Editing an antibody Fv against a DUF2017 family protein

The starting design was an antibody Fv, made of a VH and a VL chain, set against a DUF2017 family protein from Limisphaerales. All structures and effects on binding described here are computed predictions, not measurements.

Target sequence, possibly one domain of the protein: MKLLEKNDKEVVFWLHPDEHKALLLVLNQYPVLKENYQSLTKSQDPKLAEAAQELLRQSLAEQKAENLRFKQNFMVEGRHLKKSGRGWKMILQAHEIERLLQVLNDVRVGLWYQLDCPENTKPTSWLGEDAEKLEKYWMMEISGALEWNLIELMENFGY

Starting design: VH: EVQLLESGGGLVQPGGSLRLSCAASGFTFSRYDMGWVRQAPGKGLEWVSSIDKGGSSTYYADSVKGRFTISRDNSKNTLYLQMNSLRAEDTAVYYCAKLVHIALFYYFEYWGQGTLVTVSS VL: DIQMTQSPSSLSASVGDRVTITCRASQYILFSLNWYQQKPGKAPKLLIYSADTLESGVPSRFSGSGSGTDFTLTISSLQPEDFATYYCQQWLGYIATFGQGTKVEIK

Folding the sequences together gives this model.
């Protein structure tokens, strides 16, 4: 992934064909978990705390709805992704980059949870696993690699 | 205009040693991982070894571990394979290859013409 | 420990035929599978990487498909220059594995 342009409104990235394909596969995983970020809503807090927990539930649901809308719009051909040479241009505003990072992180963490919170994610530790686990493993590692590359590019160019 | 030119092949006795070199041009060598792939006469392709762009990470097929050492000199645009304790089954054409590494995906984008190693008494 | 099984090991075909070669991995590899062409006495040449992406300069009659464990290389209309041996190759971890090869011969 390369940074091509940055201005006050937009940032333009270039994606290798493998990165573009991988990004679409990872985004198709979202949302991975509905229950993990709602664990706070299962707490039996005092009645005075009920109003605060309901506001939190509503805020998390609103964030998820915005993430789903962003993901769906992002995957529409020609909006954020344009064929460019052998690869793709990815065009995002600053707030859209933050949204993409949140979606990628939610996929990575959600799959990590579904894999029973592994401590070792090296590829050699997953040889011989069944197809379902390996698919989740691939998606988890790809979402992490894309997230890391995007963060690194943003840091090197001052956010 | 990517060019990969292997050299250093030849006839060697079992237990002997040989050092292969691969001169690279037409691309920024220090930005790419590299690898060696061999092909015994009349047989299929077998991956031998790979090395990351910085030279710090090296990987080997089980058939060559402990006997072969991959290295690179980015200042000379050259890839090396030191082959020790050679066996008859190491007889093959050895190809140098440019390896593209994108996220978790790898492929051998360009290949040299190969150099023949014959291990025979 | 991933094994790659190509089928068939050889085939005979005429110019203009549609040719299909299959490759099966012993475990799930997503789309981490490449196809190479090798003519006698020549180095291998990359055709397709990551299951379905054509390398630059490769004719559009070549196509790849599949994910997970089962992959195919298709030549839609065989040409005289396509008589060669074809290899699939996977990459998982830091280890590459080639299939045994499929020799495509003139009928």
């Amino acid at each position: 992934m390369k940074l091509l342009e940055k201005n006050d409104k937009e940032v333009v990235f270039w994606l290798h064909p493998d990165e573009h394909k991988a990004l679409l596969l990872v985004l198709n995983q979202y949302p991975v978990l509905k229950e993990n970020y709602q664990s706070l809503t299962k707490s039996q807090d005092p009645k005075l705390a009920e109003a605060a927990q309901e506001l939190l539930r509503q805020s998390l649901a609103e964030q998820k709805a915005e993430n789903l809308r962003f993901k769906q719009n992002f995957m529409v051909e020609g909006r954020h992704l344009k064929k460019s040479g052998r690869g793709w241009k990815m065009i995002l505003q600053a707030h859209e980059i933050e949204r993409l990072l949140q979606v990628l992180n939610d996929v990575r963490v959600g799959l990590w949870y579904q894999l029973d919170c592994p401590e070792n994610t090296k590829p050699t530790s997953w040889l011989g696993e069944d197809a379902e686990k390996l698919e989740k493993y691939w998606m988890m590692e790809i979402s992490g690699a894309l997230e890391w590359n995007l963060i690194e590019l943003m840091e090197n160019f001052g956010y | 205009e990517v060019q990969l030119l292997e050299s250093g092949g030849g006839l060697v006795q079992p237990g002997g040693s040989l050092r292969l070199s691969c001169a690279a041009s037409g691309f920024t060598f220090s930005r790419y991982d590299m690898g060696w792939v061999r092909q015994a006469p009349g047989k299929g392709l077998e991956w031998v070894s790979s090395i990351d762009k910085g030279g710090s990470s090296t990987y080997y097929a089980d058939s060559v571990k402990g006997r072969f050492t991959i290295s690179r000199d980015n200042s000379k645009n050259t890839l090396y394979l030191q082959m020790n304790s050679l066996r008859a089954e190491d007889t093959a054409v050895y190809y140098c290859a440019k390896l593209v590494h994108i996220a978790l995906f790898y492929y051998f984008e360009y290949w040299g013409q190969g150099t023949l190693v014959t291990v025979s008494s | 420990d991933i094994q790659m099984t190509q089928s068939p090991s050889s085939l005979s075909a005429s110019v203009g035929d549609r040719v299909t070669i299959t490759c099966r991995a012993s475990q799930y590899i997503l789309f981490s599978l490449n196809w190479y062409q090798q003519k006698p006495g020549k180095a291998p040449k990359l055709l397709i990487y990551s299951a379905d992406t054509l390398e630059s300069g490769v004719p559009s009659r070549f196509s790849g498909s599949g994910s997970g464990t089962d992959f195919t290389l298709t030549i839609s209309s065989l040409q005289p220059e396509d008589f060669a041996t074809y290899y699939c190759q996977q990459w998982l971890g830091y280890i590459a594995t080639f299939g045994q090869g499929t020799k495509v011969e003139i009928k």

Numbering runs sequentially along each chain, without an antibody numbering scheme. Binder residues are marked VH or VL, and unmarked residues belong to the target.

The Fv sat across two mostly helical stretches of the target. The first, from H16 to L25, was rich in polar and charged side chains. There VH I102 and VH Y107 of CDR-H3 met H16, while in CDR-L2, VL S50 hydrogen-bonded to D18 and VL D52 formed a salt bridge with K21. The second stretch presented W138, surrounded by VH L104, VH F105, VL Y28, VL L30, VL S32 and VL L92. Farther out, VL Q27 reached the loop at L127 and G128, and VL E55 paired with R86.

Trial 1. The edit was Y to F at position 107 of VH, in CDR-H3, and predicted affinity fell sharply. The tyrosine had rested against H16 and hydrogen-bonded to it, whereas the variant could not be placed reliably on the target. Phenylalanine keeps the ring and lacks only the hydroxyl, which suggests that the hydrogen bond helped fix the pose. The starting design remained the running best.

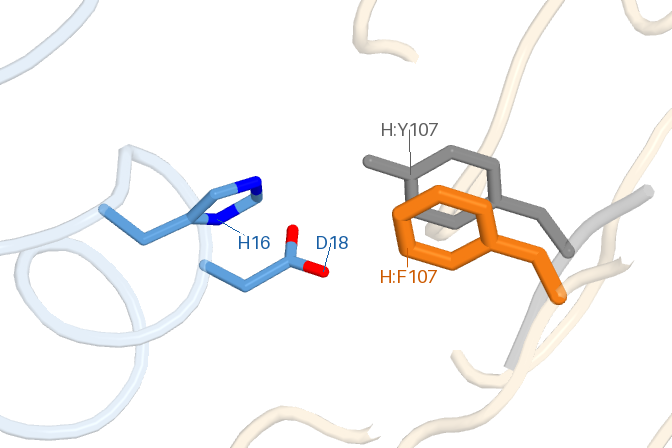
Y to F at VH position 107 beside target H16 and D18, with the old side chain gray, the new one orange and target residues blue. Only one of the repeated predictions is pictured each time, with dashes for its possible hydrogen bonds; the text follows the consensus of the predictions, so the two can differ.

Trial 2. Changing L to A at position 30 of VL, in CDR-L1, left predicted binding about the same. The leucine had lain against W138 and M139, while the alanine only grazed L25. VL F31 gained contact with D18 and A22. VH F105 gained A22 but left W138, and VL Q27 lost both L127 and its hydrogen bond to the G128 backbone. The gains may have offset the losses, and the edit was not kept.

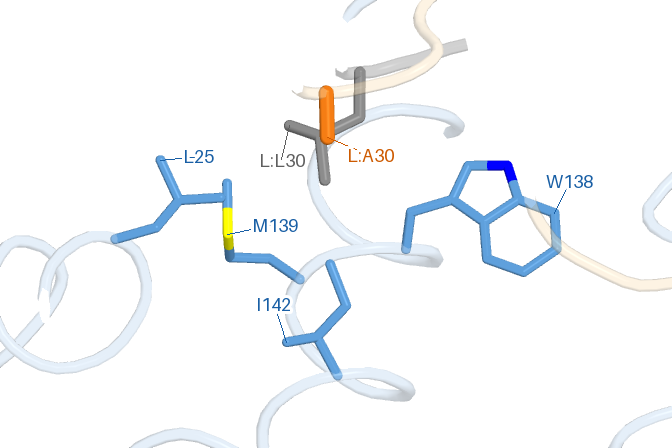
L to A at VL position 30, with target L25, W138, M139 and I142.

Trial 3. Two VL edits were made together, I to Y at position 29 in CDR-L1 and D to Q at position 52 in CDR-L2. The variant was far inferior by the score and was dropped. VL I29 had only brushed W138, VL D52 had paired with K21, and no dependable arrangement emerged without them. A large ring might have distorted CDR-L1, and glutamine lacks the charge for a salt bridge, but the two effects could not be separated.

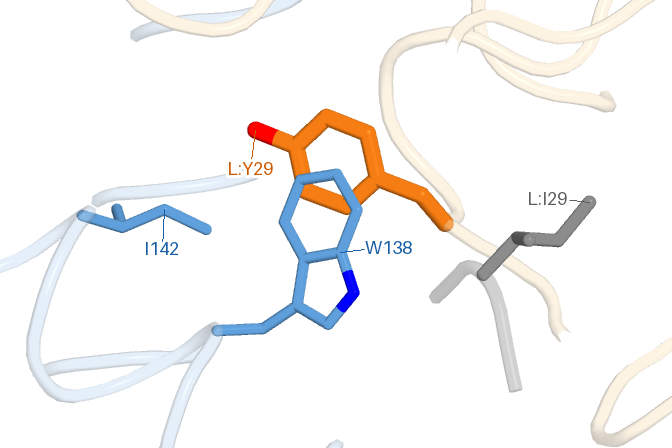
I to Y at VL position 29 near target W138 and I142, with the variant overlaid on the earlier design's pose.

Trial 4. With D to V at position 52 of VL as its only edit, the design was expected to be a much weaker binder. The aspartate had offered a carboxylate to the positive K21. Valine offers neither charge nor a hydrogen-bonding side chain, and the variant's position on the target was uncertain. This pointed to the salt bridge as an anchor, and the aspartate stayed.

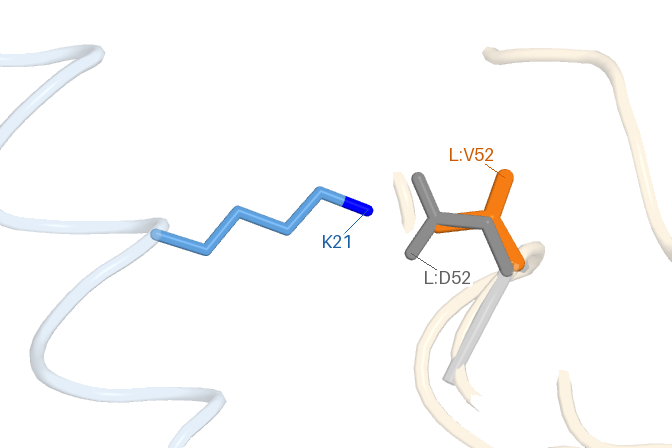
D to V at VL position 52, with target K21.

Trial 5. VL received Y to V at position 28 in CDR-L1 and L to M at position 92 in CDR-L3, and predicted binding was much weaker. The tyrosine had spanned A131, L134, E135 and W138, but valine reached only E135. The methionine kept W138 and exchanged L127 for L134. Elsewhere, VH L104 lost W138, VH F105 lost D18 and VL Q27 lost L134, although VL L30 gained E135 and VL T53 hydrogen-bonded to K21. Removing a broad ring from the helix surface was a plausible cause, though neither edit was tried alone. Both were discarded.

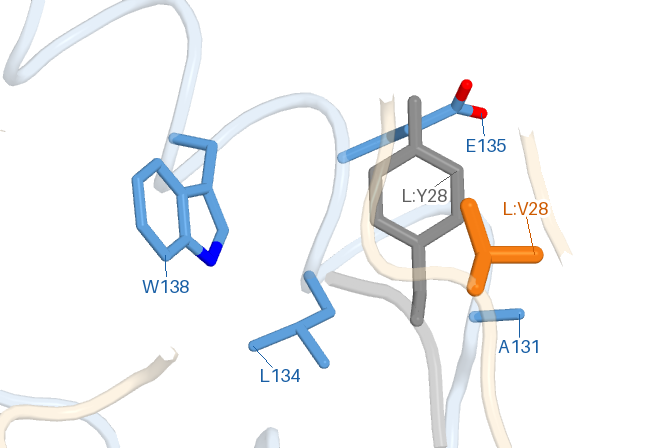
Y to V at VL position 28, with target A131, L134, E135 and W138.

Trial 6. The edit Y for D at position 52 of VL brought a steep fall in predicted affinity. The salt bridge to K21 was no longer possible, and no trustworthy complex was obtained. Tyrosine can hydrogen-bond and can lie along a lysine side chain, yet it did not stand in for aspartate. As with valine, the missing negative charge was the simplest explanation. The running best was unchanged.

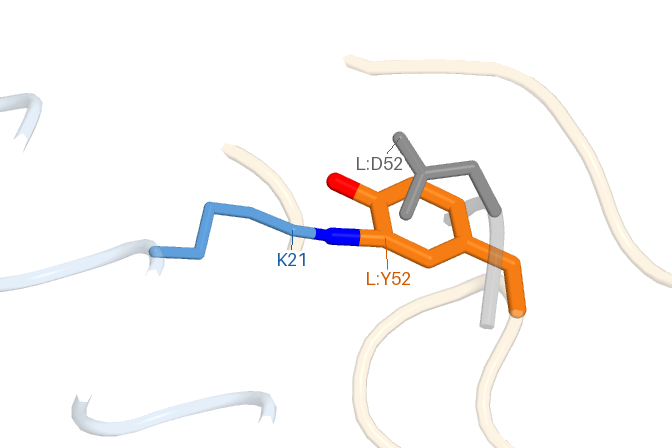
D to Y at VL position 52, with target K21.

Trial 7. After F to R at position 105 of VH, in CDR-H3, the design was greatly inferior by the score. The phenylalanine had joined the two stretches of the site, touching D18 on one side and W138 and I142 on the other. Arginine could in principle pair with D18, but the variant found no settled pose and was rejected. A flexible, charged side chain was probably a poor substitute for a ring against those nonpolar residues.

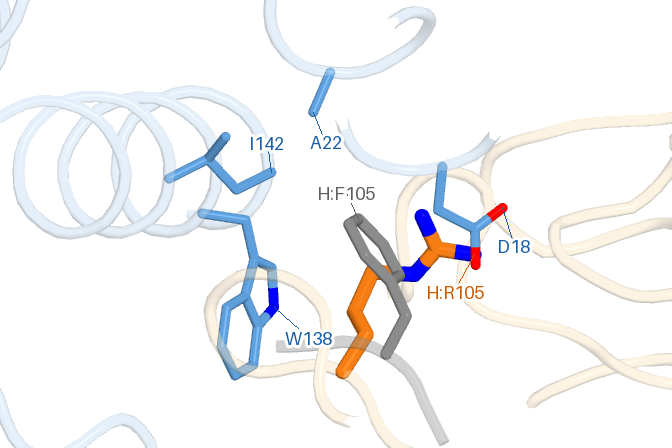
F to R at VH position 105, with target D18, A22, W138 and I142.

Trial 8. This trial combined F to L at position 105 of VH with I to L at position 95 of VL, in CDR-L3. Predicted binding was far weaker, and neither edit was retained. VL I95 had made no consistent contact, and the variant could not be positioned with confidence. Leucine at VH 105 is nonpolar but smaller and not flat, so the ring's shape may have mattered against W138 and I142. An indirect effect of the VL edit remained possible.

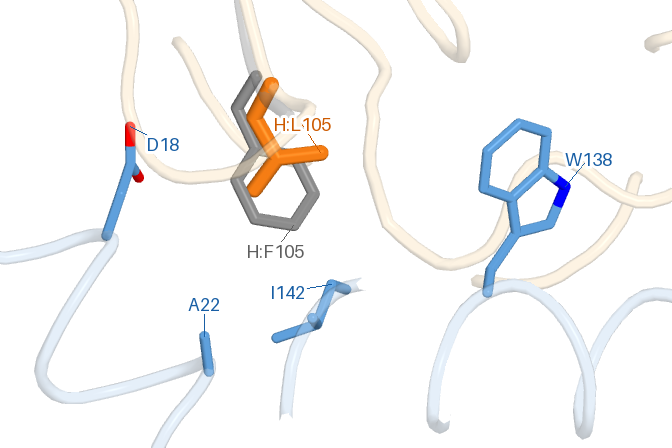
F to L at VH position 105, with target D18, A22, W138 and I142.

Trial 9. Changing S to I at position 32 of VL, in CDR-L1, sent predicted affinity down sharply. The serine had sat directly against W138, and with isoleucine the placement became unreliable. Although a nonpolar side chain often suits a tryptophan, there may have been no room for a larger, branched one here. The serine was kept.

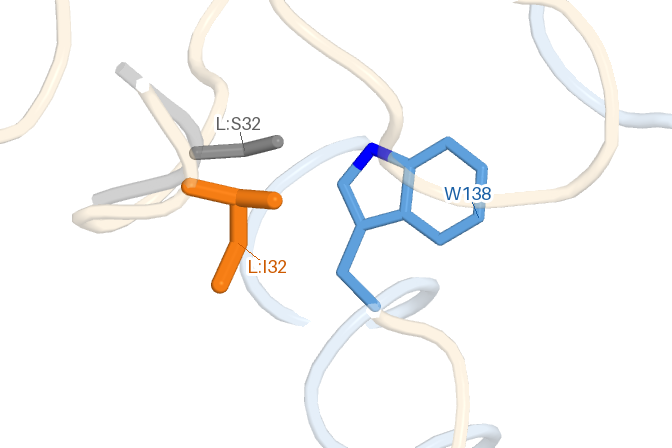
S to I at VL position 32, with target W138.

Trial 10. The edit Y to H at position 94 of VL, in CDR-L3, made little difference to predicted binding. The tyrosine had just reached P123, and the histidine had no lasting contact with the target. This position lay at the rim of the interface, where there was apparently little to lose. The starting design continued as the running best.

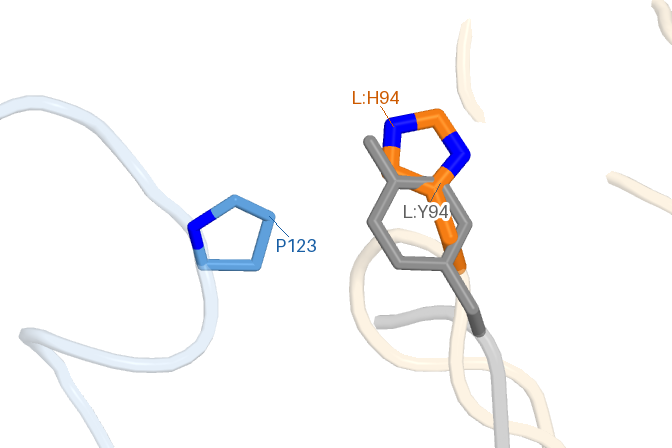
Y to H at VL position 94, with target P123.

Trial 11. With L to V at position 104 of VH, in CDR-H3, predicted affinity rose. Leucine and valine both lay against W138, E141 and I142, so the contacts did not explain the gain. The shorter, beta-branched side chain may have fitted the helix more easily or steadied the loop. This variant became the running best, and VH V104 was carried forward.

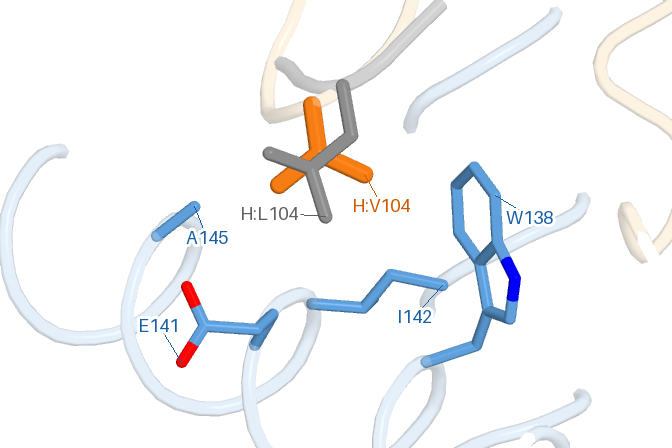
L to V at VH position 104, with target W138, E141, I142 and A145.

Trial 12. The edits were G to S at position 54 of VH, in CDR-H2, and T to V at position 53 of VL, in CDR-L2. The variant was expected to be a weaker binder than the running best. VH 54 had no persistent target contact before or after, and VL 53 touched P17 in both designs, leaving no clear cause. Losing a hydroxyl near D18 and K21, or glycine's backbone freedom, could have contributed. Both edits were set aside.

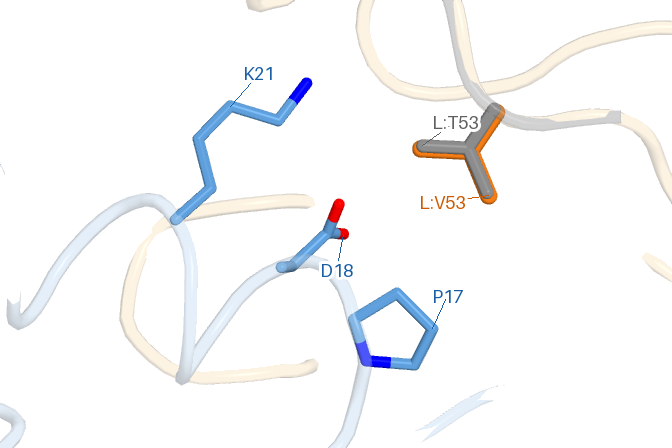
T to V at VL position 53, with target P17, D18 and K21.

Trial 13. Following Y to T at position 107 of VH, predicted binding was much weaker. The tyrosine's packing and hydrogen bond at H16 gave way to an uncertain pose. Threonine has a hydroxyl but holds it close to the backbone. Together with the phenylalanine result, this suggested that H16 needed both the polar group and the reach of the ring. The tyrosine remained.

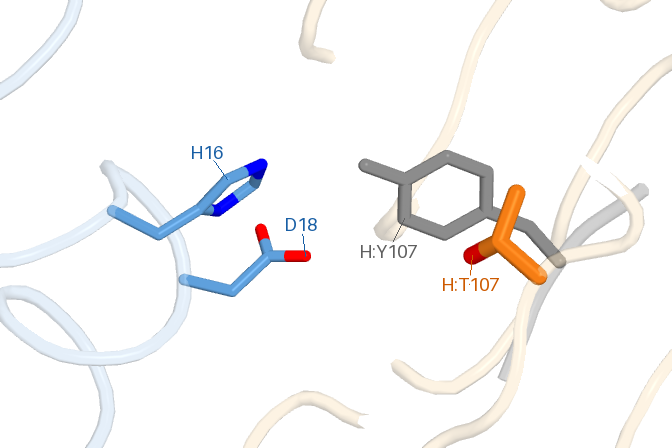
Y to T at VH position 107, with target H16 and D18.

Trial 14. Neighbors in CDR-L1 of VL were edited, L to R at position 30 and F to Y at position 31. The result was far inferior by the score and was not kept. VL L30 had contacted W138 and M139, VL F31 had contacted K21 and L25, and the variant had no credible pose. Since alanine had been tolerated at VL 30, losing leucine alone was an unlikely explanation. Bringing a bulky charge or a hydroxyl against largely nonpolar surface could have been responsible.

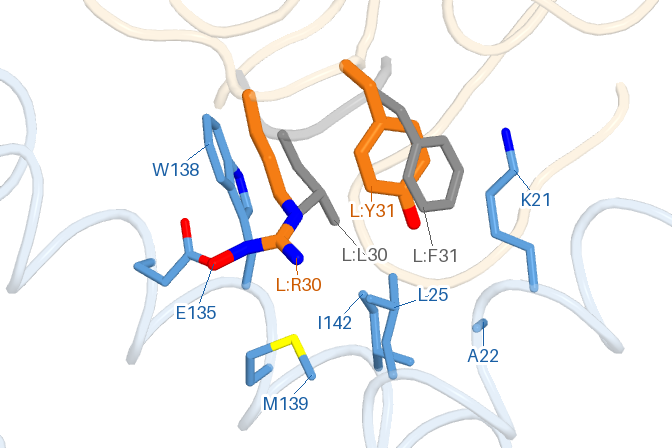
L to R at VL position 30 and F to Y at VL position 31, with target K21, A22, L25, E135, W138, M139 and I142.

Trial 15. Pairing F to Q at position 105 of VH with D to R at position 52 of VL caused a large drop in predicted affinity. In the running best, VH F105 touched D18, A22, W138 and I142, and VL D52 still paired with K21. The variant could not be seated reliably and was discarded. Glutamine removed the ring, while arginine put a positive charge where it would probably repel K21. Either might have sufficed, given the earlier single edits at both positions.

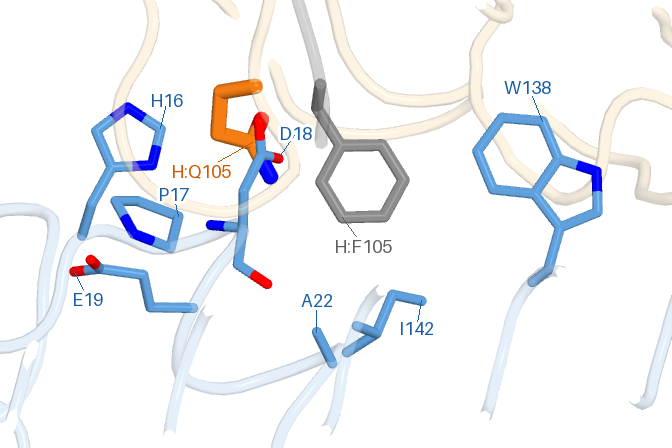
F to Q at VH position 105, overlaid on the earlier design's pose, with target H16, P17, D18, E19, A22, W138 and I142.

Trial 16. The edits were A to L at position 103 of VH, in CDR-H3, and L to I at position 92 of VL, in CDR-L3. Predicted binding was stronger. The alanine had hardly reached A145, whereas leucine lay against E19, A145 and L146. VL 92 kept L127 and traded P123 for W138, while VH V104 lost I142. The larger VH side chain plausibly filled spare room between the helices, but the pairing left the credit undivided. Both edits entered the running best.

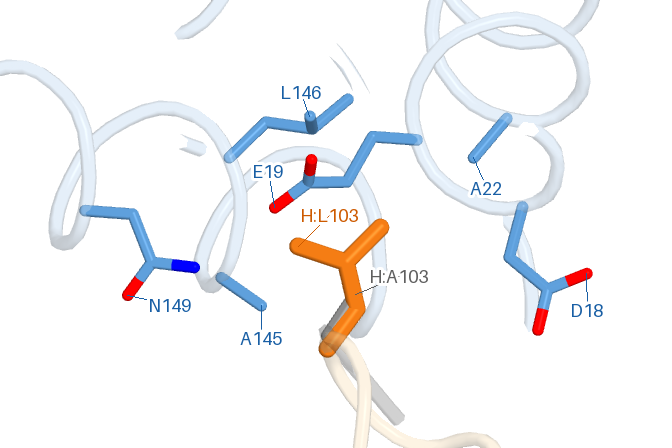
A to L at VH position 103, with target D18, E19, A22, A145, L146 and N149.

Trial 17. Changing I to T at position 102 of VH, in CDR-H3, left the design about level by the score. Both side chains rested on H16, D18 and E19. Threonine keeps isoleucine's beta branch, and these polar neighbors seemed to accept a hydroxyl as readily as hydrocarbon. The edit was not adopted.

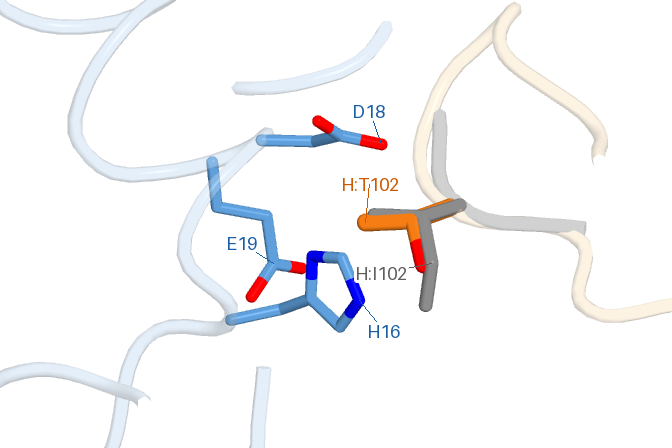
I to T at VH position 102, with target H16, D18 and E19.

The best design overall came from trial 16 and was expected to be a much stronger binder than the start, with a confidently predicted interface. It carried L to V at VH position 104, A to L at VH position 103 and L to I at VL position 92.

Final design: VH: EVQLLESGGGLVQPGGSLRLSCAASGFTFSRYDMGWVRQAPGKGLEWVSSIDKGGSSTYYADSVKGRFTISRDNSKNTLYLQMNSLRAEDTAVYYCAKLVHILVFYYFEYWGQGTLVTVSS VL: DIQMTQSPSSLSASVGDRVTITCRASQYILFSLNWYQQKPGKAPKLLIYSADTLESGVPSRFSGSGSGTDFTLTISSLQPEDFATYYCQQWIGYIATFGQGTKVEIK

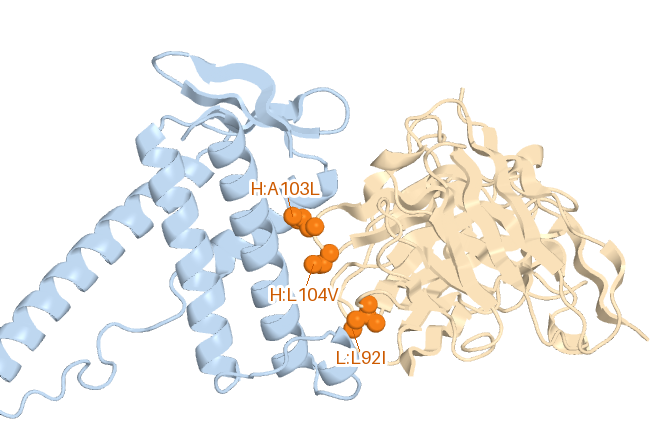
The whole final complex, with the target pale blue, the binder pale orange and the side chains that differ from the start as orange spheres.

For this target, the predictions favored specific polar partners on the first stretch: tyrosine at VH 107 for H16 and aspartate at VL 52 for K21. VL S50 kept its hydrogen bond to D18 but was never varied. Around W138 they favored close packing, with phenylalanine at VH 105, compact valine at VH 104 and small serine at VL 32. Leucine at VH 103, reaching A145 and L146, was favored together with isoleucine at VL 92. Keeping the rings at VL 28 and VL 31 had support only from paired edits.

There was some latitude for threonine at VH 102, alanine at VL 30 and histidine at VL 94, and the R86 contact was absent from the final interface. The predictions argued against removing the negative charge facing K21, taking the hydroxyl or ring from VH 107, replacing the ring at VH 105, or adding bulk at VL 32 beside W138.